Sequence changes in an antibody Fv against acyl carrier protein: a computed series

The target is acyl carrier protein, and the binder is an antibody Fv, numbered sequentially along each chain.

Target sequence: MDIFEKVKQIIVDQLGVDEEEVTMETSFEDLNADSLDIVELIMALEEEFELEIPDEDAEKITTVADAVEYIKNRV

Starting binder, heavy and light chains: VH: EVQLVESGGGLVQPGGSLRLSCAASGFTSRRHLDTWVRQAPGKGLEWVSYILSLLSLIYYADSVKGRFTISRDNSKNTLYLQMNSLRAEDTAVYYCARYEFTRSGKRYMVWGQGTLVTVSS VL: DIQMTQSPSSLSASVGDRVTITCQASQDNIKRFNWYQQKPGKAPKLLIYDISNLQTGVPSRFSGSGSGTDFTFTISSLQPEDIATYYCQQISNNTMTFGQGTKVEIK

Co-folded model of the target and the binder:
């Protein structure tokens, strides 16, 4: 399955937003994610893609594209 | 087994300072929210401050802003609360607590036993 | 900035009674909403997290529900060991707020 589509579905489920709001250019701040939401998103991504994301890398993931590119480089 | 142990409480005069410590042990997750919550004698729970491990974000209740400072020493796995310019209304049992984020989606809130701070002449 | 109004301040009920405690938040869209039990001289204990999820090891007679600004905590059949003070809590990006507490006694 497409990495973007998996990431989008996680964001939709975790933040309760519409699929149409989630694009590669979308930031988590644009979706009204608070800092706790971001922690939960990072952990959901780790679980889905069987990754460990160090905190220093997680802090740099602020957009959908950041997440997708991070995952593509490691799966 | 996870554990939080507070220390550093005691009697202090108004205007004085104290530093509280909260030693954490047995935790395996690196993603957590560490918090100080206080309870004045016979009163309810009042949030003081928290620090989020991811993003290193720190927030304070209005009643303590500018007087209290939360911090962590990751090498000692210890949370601190530096309390300055203490007032009688700061008298309380101070609890540290950790809200742990887990991959299973379960949430755990672990509390210490509390340490008493008394601000009195 | 979020205020929590918890009701009632105290109540007395008989063993076996259904007990209901409510909290009203000053803002809507609260999704991280918890309930705690605190017995005298002890630290609070988490019972319900994220509105309706039962913490591990907590008896099933405890439940939570709610959405928007209105949240409810229920003990379906009060037991003697449930004598305690109960607190609601919200956790947000920049604040954590507790209700003022509800003292539950057996009559």
């Amino acid at each position: 399955m497409d990495i973007f589509e998996k990431v989008k579905q996680i964001i939709v489920d975790q933040l309760g937003v519409d699929e149409e709001e989630v694009t590669m250019e979308t930031s988590f701040e644009d979706l009204n994610a608070d800092s706790l939401d971001i922690v939960e998103l990072i952990m959901a991504l780790e679980e889905e893609f069987e990754l460990e994301i160090p905190d220093e890398d997680a802090e740099k993931i602020t957009t959908v594209a950041d997440a997708v590119e991070y995952i593509k480089n490691r799966v | 087994e996870v554990q939080l142990v507070e220390s550093g409480g005691g009697l202090v005069q108004p205007g004085g300072s104290l530093r509280l410590s909260c030693a954490a042990s047995g935790f395996t997750s690196r993603r957590h929210l560490d918090t100080w919550v206080r309870q004045a004698p016979g009163k309810g729970l009042e949030w003081v401050s928290y620090i989020l491990s991811l993003l290193s974000l720190i927030y304070y209740a209005d009643s303590v802003k500018g007087r209290f400072t939360i911090s962590r020493d990751n090498s000692k796995n210890t949370l601190y609360l530096q309390m300055n310019s203490l007032r009688a209304e700061d008298t309380a049992v101070y609890y540290c607590a950790r809200y742990e984020f887990t991959r299973s989606g379960k949430r755990y809130m672990v509390w210490g036993q509390g340490t008493l701070v008394t601000v009195s002449s | 900035d979020i205020q929590m109004t918890q009701s009632p301040s105290s109540l007395s009920a008989s063993v076996g009674d259904r007990v209901t405690i409510t909290c009203q938040a000053s803002q809507d869209n609260i999704k991280r909403f918890n309930w705690y039990q605190q017995k005298p001289g002890k630290a609070p204990k988490l019972l319900i997290y994220d509105i309706s999820n039962l913490q591990t090891g907590v008896p099933s007679r405890f439940s939570g529900s709610g959405s928007g600004t209105d949240f409810t905590f229920t003990i379906s059949s009060l037991q003697p060991e449930d004598i305690a003070t109960y607190y609601c809590q919200q956790i947000s990006n920049n604040t954590m707020t507790f209700g003022q507490g509800t003292k539950v006694e057996i009559k």

The structures and effects described here are predictions from a structural model; they are plausible, but none has been verified by experiment.

Given heavy F101->I + heavy R103->K, the first candidate was expected to equal the starting design in binding the target. Both positions are in CDR-H3. F101 had packed on target L36, V39, E40 and M43, and I101 kept only V39 and M43. R103 had formed a salt bridge with E46, whereas K103 made only slight contact with M43 and E47. The smaller hydrophobic side chain probably still filled enough of the greasy patch. The starting design remained the current lead.

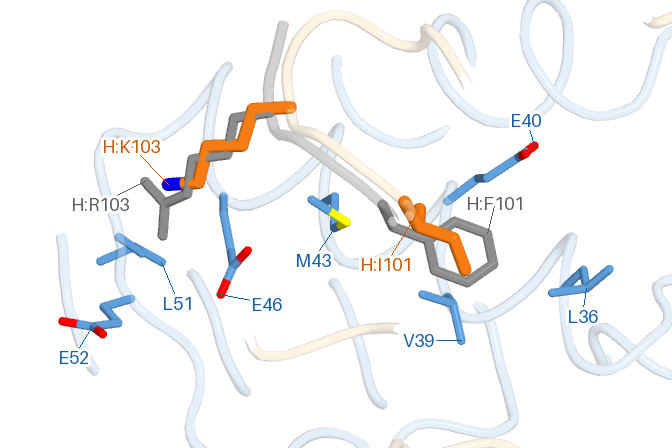
Close-up of heavy F101->I + heavy R103->K, with the old side chains in gray, the new ones in orange and target residues including L36, V39, E40, M43 and E46 in blue. Each close-up shows one of several predicted models, with close polar atoms joined by dashes; a bond that most other predictions lack is treated as absent in the text.

The predicted outcome of heavy R30->Y + heavy L54->V was a complex about as stable as before. In CDR-H1, R30 had paired with D55 through a salt bridge; Y30 hydrogen-bonded to E46 instead. In CDR-H2, V54 kept the packing of L54 on V39 and D55 but lost A58. One polar contact appears to have stood in for another, and valine is still hydrophobic. The current lead was unchanged.

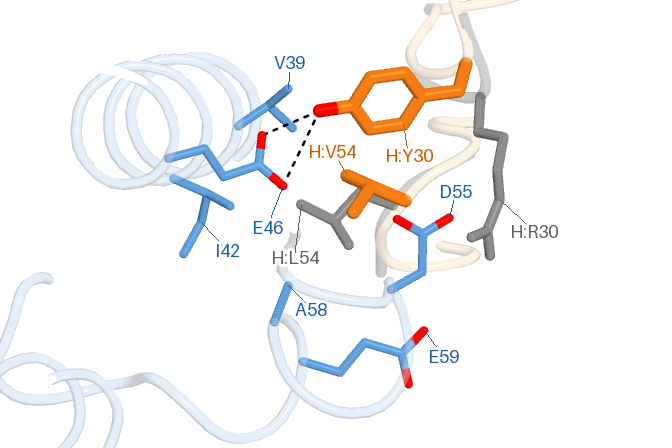
Close-up of heavy R30->Y + heavy L54->V, with target residues V39, I42, E46, D55, A58 and E59.

Against the target, heavy L54->A + light N93->T was predicted to make for an essentially unchanged binder. A54 touched V39 but no longer D55 or A58, and in CDR-L3 the packing of N93 on D34 shrank to a marginal contact by T93. Heavy R103 also lost its salt bridge with E46. The contacts alone would suggest some weakening, so they do not explain the tie. The current lead stayed in place.

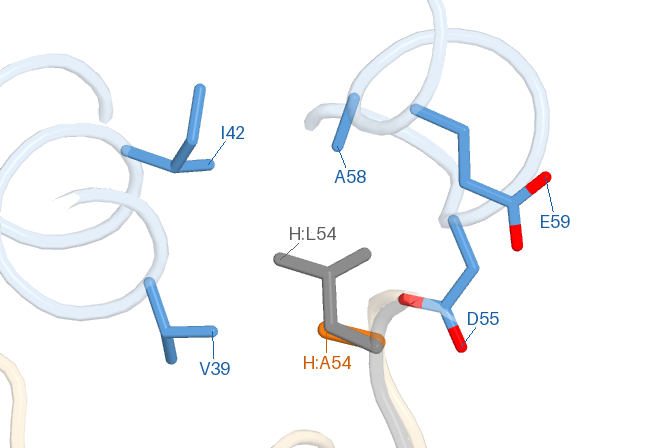
Close-up of heavy L54->A, with target residues V39, I42, D55, A58 and E59.

Regarding the target, the heavy R31->Y + light F33->L candidate was predicted to be a better binder than the current lead. In CDR-H1, R31 had formed salt bridges with E46 and D55 while packing on V39 and M43. Y31 kept that packing and hydrogen-bonded to E46. Light F33, in CDR-L1, had no steady target contact before or after the change. An aromatic side chain with a polar group may suit this mixed greasy and acidic spot, though the two changes were not separated. Both were carried forward.

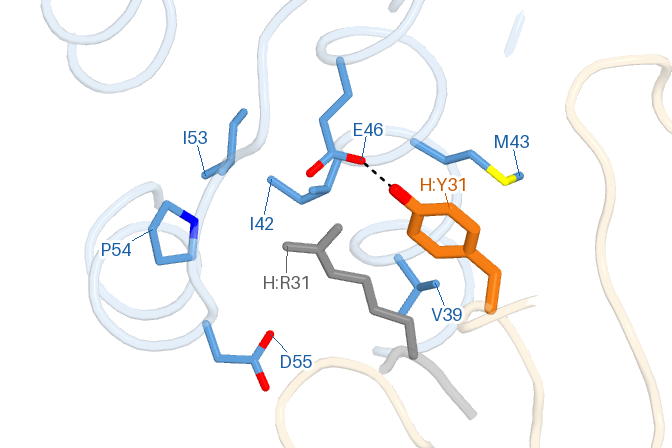
Close-up of heavy R31->Y, with target residues V39, I42, M43, E46, I53, P54 and D55.

Assessed with heavy T102->L + heavy S104->G, the binder was predicted to outperform the current lead. Both positions are in CDR-H3. Residue 102 made only a glancing contact with M43, as threonine or as leucine. S104 had no steady contact, while G104 formed a hydrogen bond from its backbone to E47. That new bond may have helped, but some packing by heavy L52, L54 and R103 was lost, so the cause is uncertain. This pair joined the current lead.

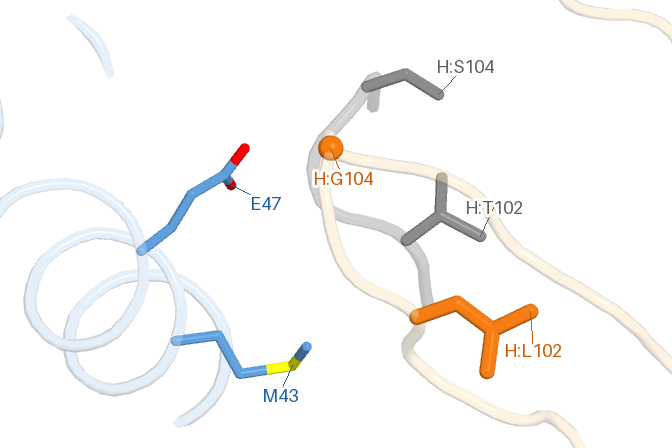
Close-up of heavy T102->L + heavy S104->G, with target residues M43 and E47.

Given heavy L55->F + heavy F101->S, the candidate was expected to fall far short of the current lead in binding the target. In CDR-H2, F55 packed on A58 as well as E59, a small gain over L55. In CDR-H3, S101 kept M43 and hydrogen-bonded to E40, but gave up the packing of F101 on L36 and V39. A small polar side chain probably cannot fill the space of an aromatic one beside these hydrophobic residues. Neither change was kept.

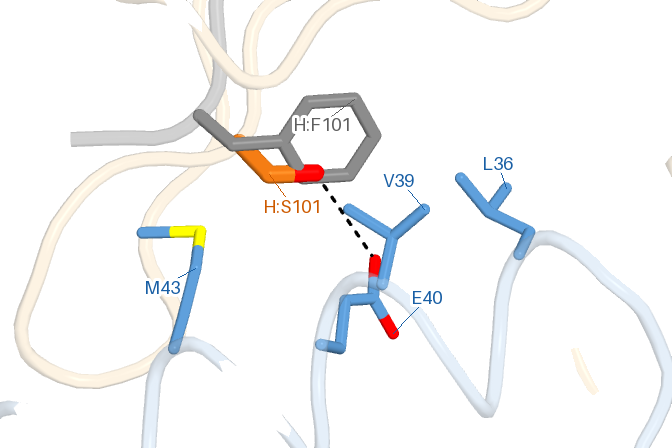
Close-up of heavy F101->S, with target residues L36, V39, E40 and M43.

The predicted outcome of heavy R103->S + light I91->H was a complex of about unchanged stability. Heavy R103 had by now been packing on E47; S103 only grazed M43. In CDR-L3, H91 kept the packing of I91 on L36 and added a hydrogen bond to D34. That polar contact may have offset the loss at 103. The current lead stood.

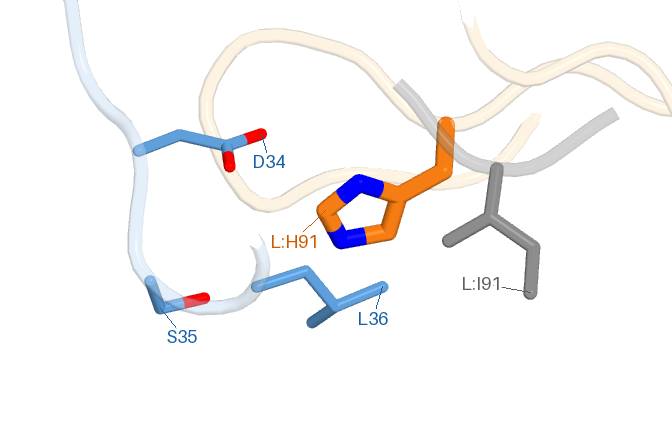
Close-up of light I91->H, with target residues D34, S35 and L36.

Against the target, heavy L52->G + heavy F101->V was predicted to make for a worse binder. L52, in CDR-H2, had packed on S35 and L36, and G52 had no steady contact. V101 held V39 and E40 but lost L36 and M43. Both changes removed hydrophobic bulk, which probably left L36 less well covered; their separate shares are unknown. The current lead was retained.

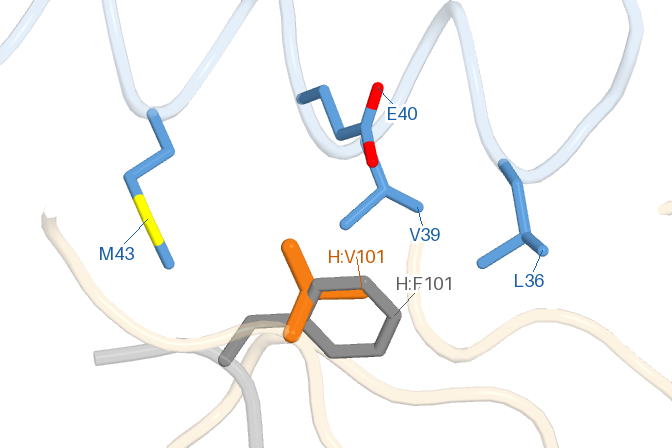
Close-up of heavy F101->V, with target residues L36, V39, E40 and M43.

Regarding the target, the heavy L102->R + heavy G104->A candidate was predicted to be a worse binder than the current lead. R102 touched M43 as lightly as L102 had. A104 lost the backbone hydrogen bond to E47 and made only slight contact there, and heavy Y59 no longer packed on S35. Those losses may have contributed, but the contacts do not settle which change mattered. Both were dropped.

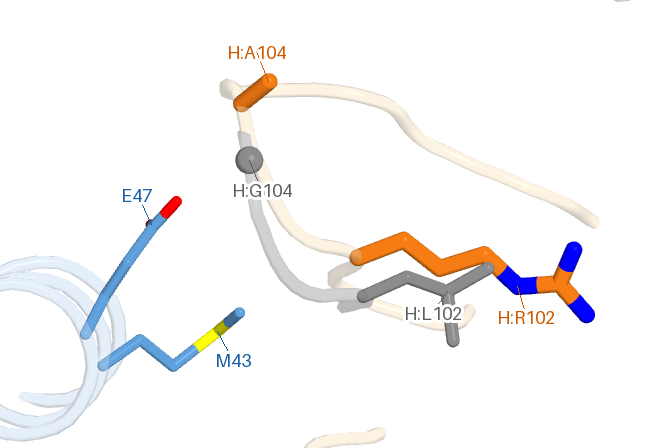
Close-up of heavy L102->R + heavy G104->A, with target residues M43 and E47.

Assessed with heavy R30->L + heavy L54->R, the binder was predicted to perform much like the current lead. R30 had been making a salt bridge with E46 and a side-chain hydrogen bond to the backbone of I53; L30 made neither. R54 supplied both, added a salt bridge with D55 and still packed on V39. The positive charge had in effect moved from one loop to the other, which may explain the tie. The current lead did not change.

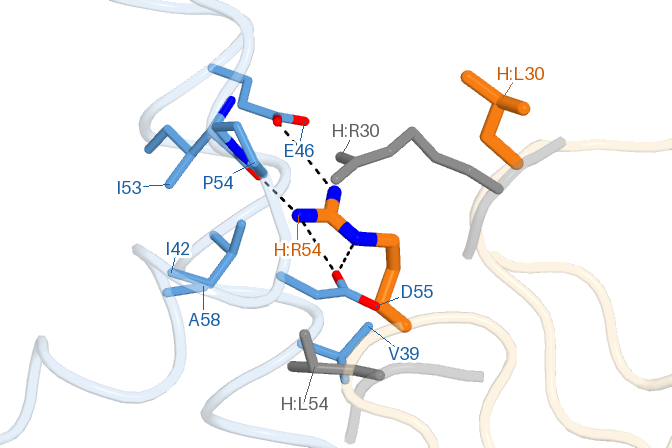
Close-up of heavy R30->L + heavy L54->R, with target residues V39, I42, E46, I53, P54, D55 and A58.

Given heavy Y31->T + heavy L54->V, the candidate was expected to roughly equal the current lead in binding the target. Y31 had packed on V39, I42, M43 and E46 and hydrogen-bonded to E46 and to the backbone of I53; T31 kept only M43. V54 packed on V39, as L54 had. Heavy L55 gained packing and a backbone hydrogen bond at D55, which may have compensated in part. The current lead held.

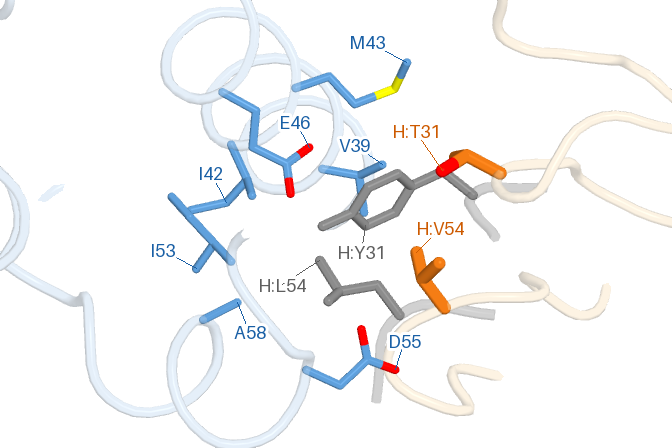
Close-up of heavy Y31->T + heavy L54->V, with target residues V39, I42, M43, E46, I53, D55 and A58.

The predicted outcome of heavy Y59->N + heavy L102->M was a less stable complex with the target. Y59, in CDR-H2, had packed on S35 and hydrogen-bonded to it, while N59 had no steady contact. M102 grazed M43 just as L102 had. Asparagine is probably too short to replace tyrosine here, though packing on L36 by heavy F101 and light I91 was lost too. Neither change was adopted.

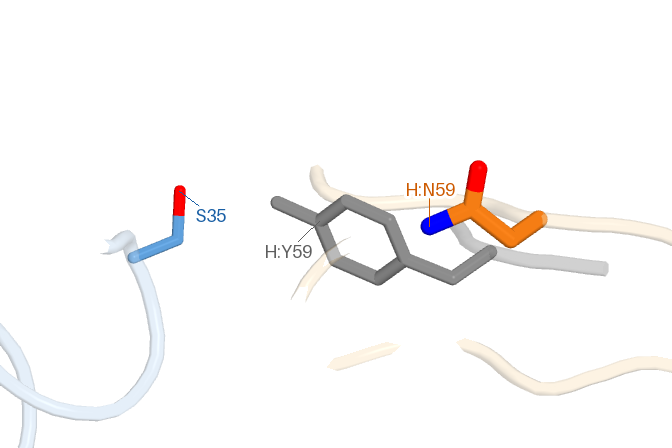
Close-up of heavy Y59->N, with target residue S35.

Against the target, heavy R30->S + heavy Y59->R was predicted to make for a worse binder. S30 lost the salt bridge with E46 and the hydrogen bond to the backbone of I53. R59, like asparagine before it, made no steady contact with S35. The loss of the tyrosine is a plausible reason, but the change at 30 came with it and may share the blame. The current lead was kept.

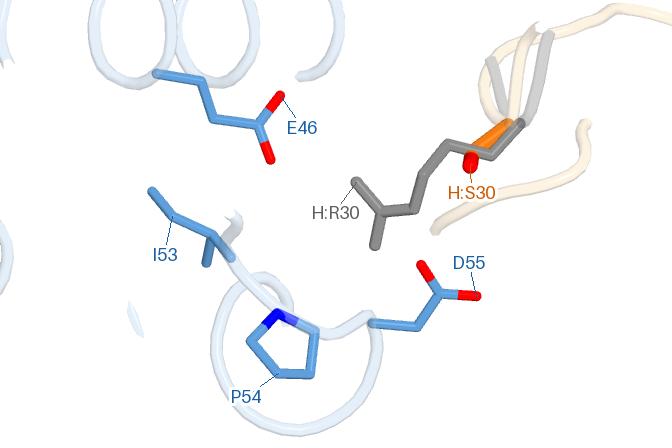
Close-up of heavy R30->S, with target residues E46, I53, P54 and D55.

Regarding the target, the heavy R30->K + heavy R103->S candidate was predicted to be a better binder than the current lead. K30 preserved both the salt bridge with E46 and the hydrogen bond to the backbone of I53, as expected of another positively charged side chain. S103 gave up the packing on E47 for slight contact with M43 and E47. Heavy L55 gained contacts with D55, but similar gains had accompanied ties, so the reason for the improvement remains unclear. Both changes were carried forward.

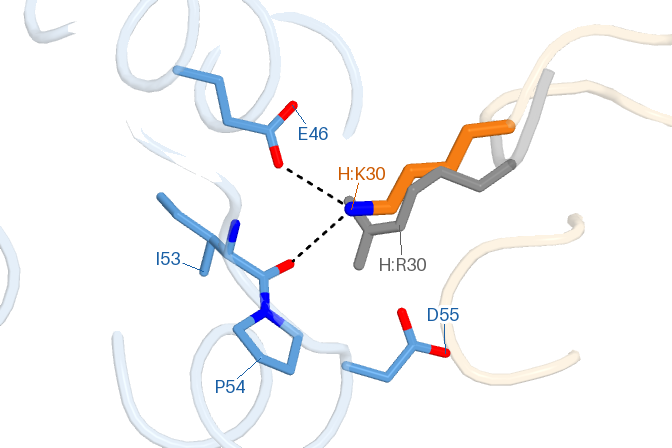
Close-up of heavy R30->K, with target residues E46, I53, P54 and D55.

Assessed with heavy L33->A + light I91->N, the binder was predicted to perform about like the current lead. Heavy L33, in CDR-H1, and light I91 had both packed on L36. A33 had no steady contact and N91 only a faint one. Light R32 also lost a salt bridge with E40. Other hydrophobic neighbors may have kept L36 covered, but the contacts do not fully account for the tie. The current lead remained.

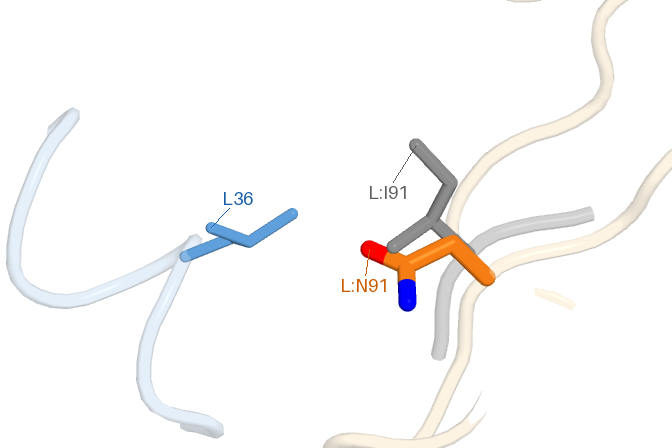
Close-up of light I91->N, with target residue L36.

Given heavy L57->P + heavy M109->E, the candidate was expected to match the current lead closely in binding the target. Residue 57, in CDR-H2, brushed S35 both before and after. Residue 109, in CDR-H3, had no steady contact in either form. With so little direct involvement, a small effect is unsurprising. These changes were not carried forward.

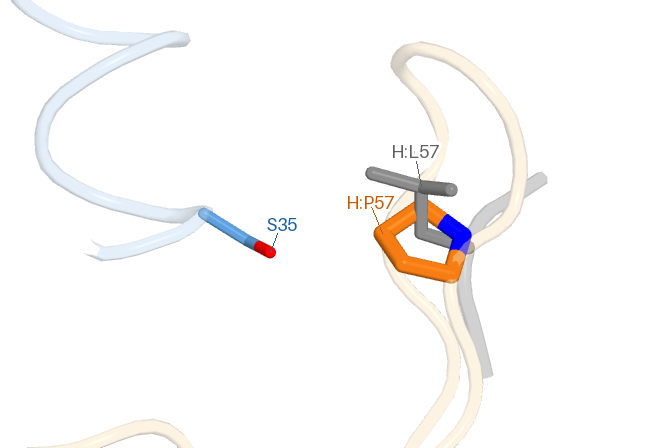
Close-up of heavy L57->P, with target residue S35.

The overall best was therefore the candidate that introduced heavy R30->K + heavy R103->S, on top of heavy R31->Y, T102->L and S104->G and light F33->L. It was predicted to be a far better binder than the starting design.

Final binder, heavy and light chains: VH: EVQLVESGGGLVQPGGSLRLSCAASGFTSKYHLDTWVRQAPGKGLEWVSYILSLLSLIYYADSVKGRFTISRDNSKNTLYLQMNSLRAEDTAVYYCARYEFLSGGKRYMVWGQGTLVTVSS VL: DIQMTQSPSSLSASVGDRVTITCQASQDNIKRLNWYQQKPGKAPKLLIYDISNLQTGVPSRFSGSGSGTDFTFTISSLQPEDIATYYCQQISNNTMTFGQGTKVEIK

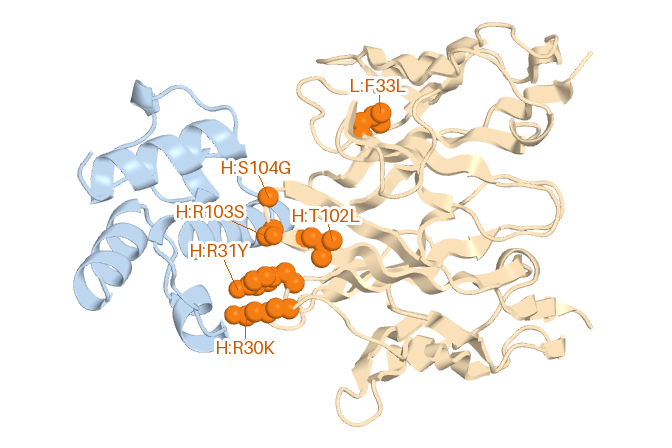
The whole final complex, with the target in pale blue, the binder in pale orange and the side chains that differ from the start as orange spheres.

For this target, the predictions favor a hydrophobic center ringed by positive and polar groups. Heavy 101 should carry a sizeable hydrophobic side chain against L36, V39 and M43: isoleucine was tolerated in the starting design, while serine and valine appeared in weaker pairs. Heavy L52 belongs to the same surface, and glycine there is best avoided, although it was tested only alongside F101->V. Heavy Y59 looks worth keeping for S35, since both replacements came with losses, each beside a second change.

Around the edge, the target's acidic residues favor positive charge. Lysine at heavy 30 kept the contact with E46, yet tyrosine and leucine were tolerated there in other pairings, so charge at that exact position is not essential. Heavy R107 pairs with E40, light K31 with D37, and light R32 with D34, D37 and E40; none of these was varied, so their importance is inferred from contacts alone. Light D50 sits near E40 with like charge, an untested liability.

Other positions appear forgiving. Heavy 54 accepted valine, alanine and arginine, light 91 accepted histidine and asparagine, and heavy 103 did not need its arginine. Tyrosine at heavy 31 arrived with a gain, but threonine later tied. Leucine at 102 with glycine at 104 was favored over arginine with alanine, although the backbone bond from G104 to E47 was also lost in a tied candidate. The main things to avoid are shrinking several hydrophobic contacts at once and placing a small polar side chain at heavy 101.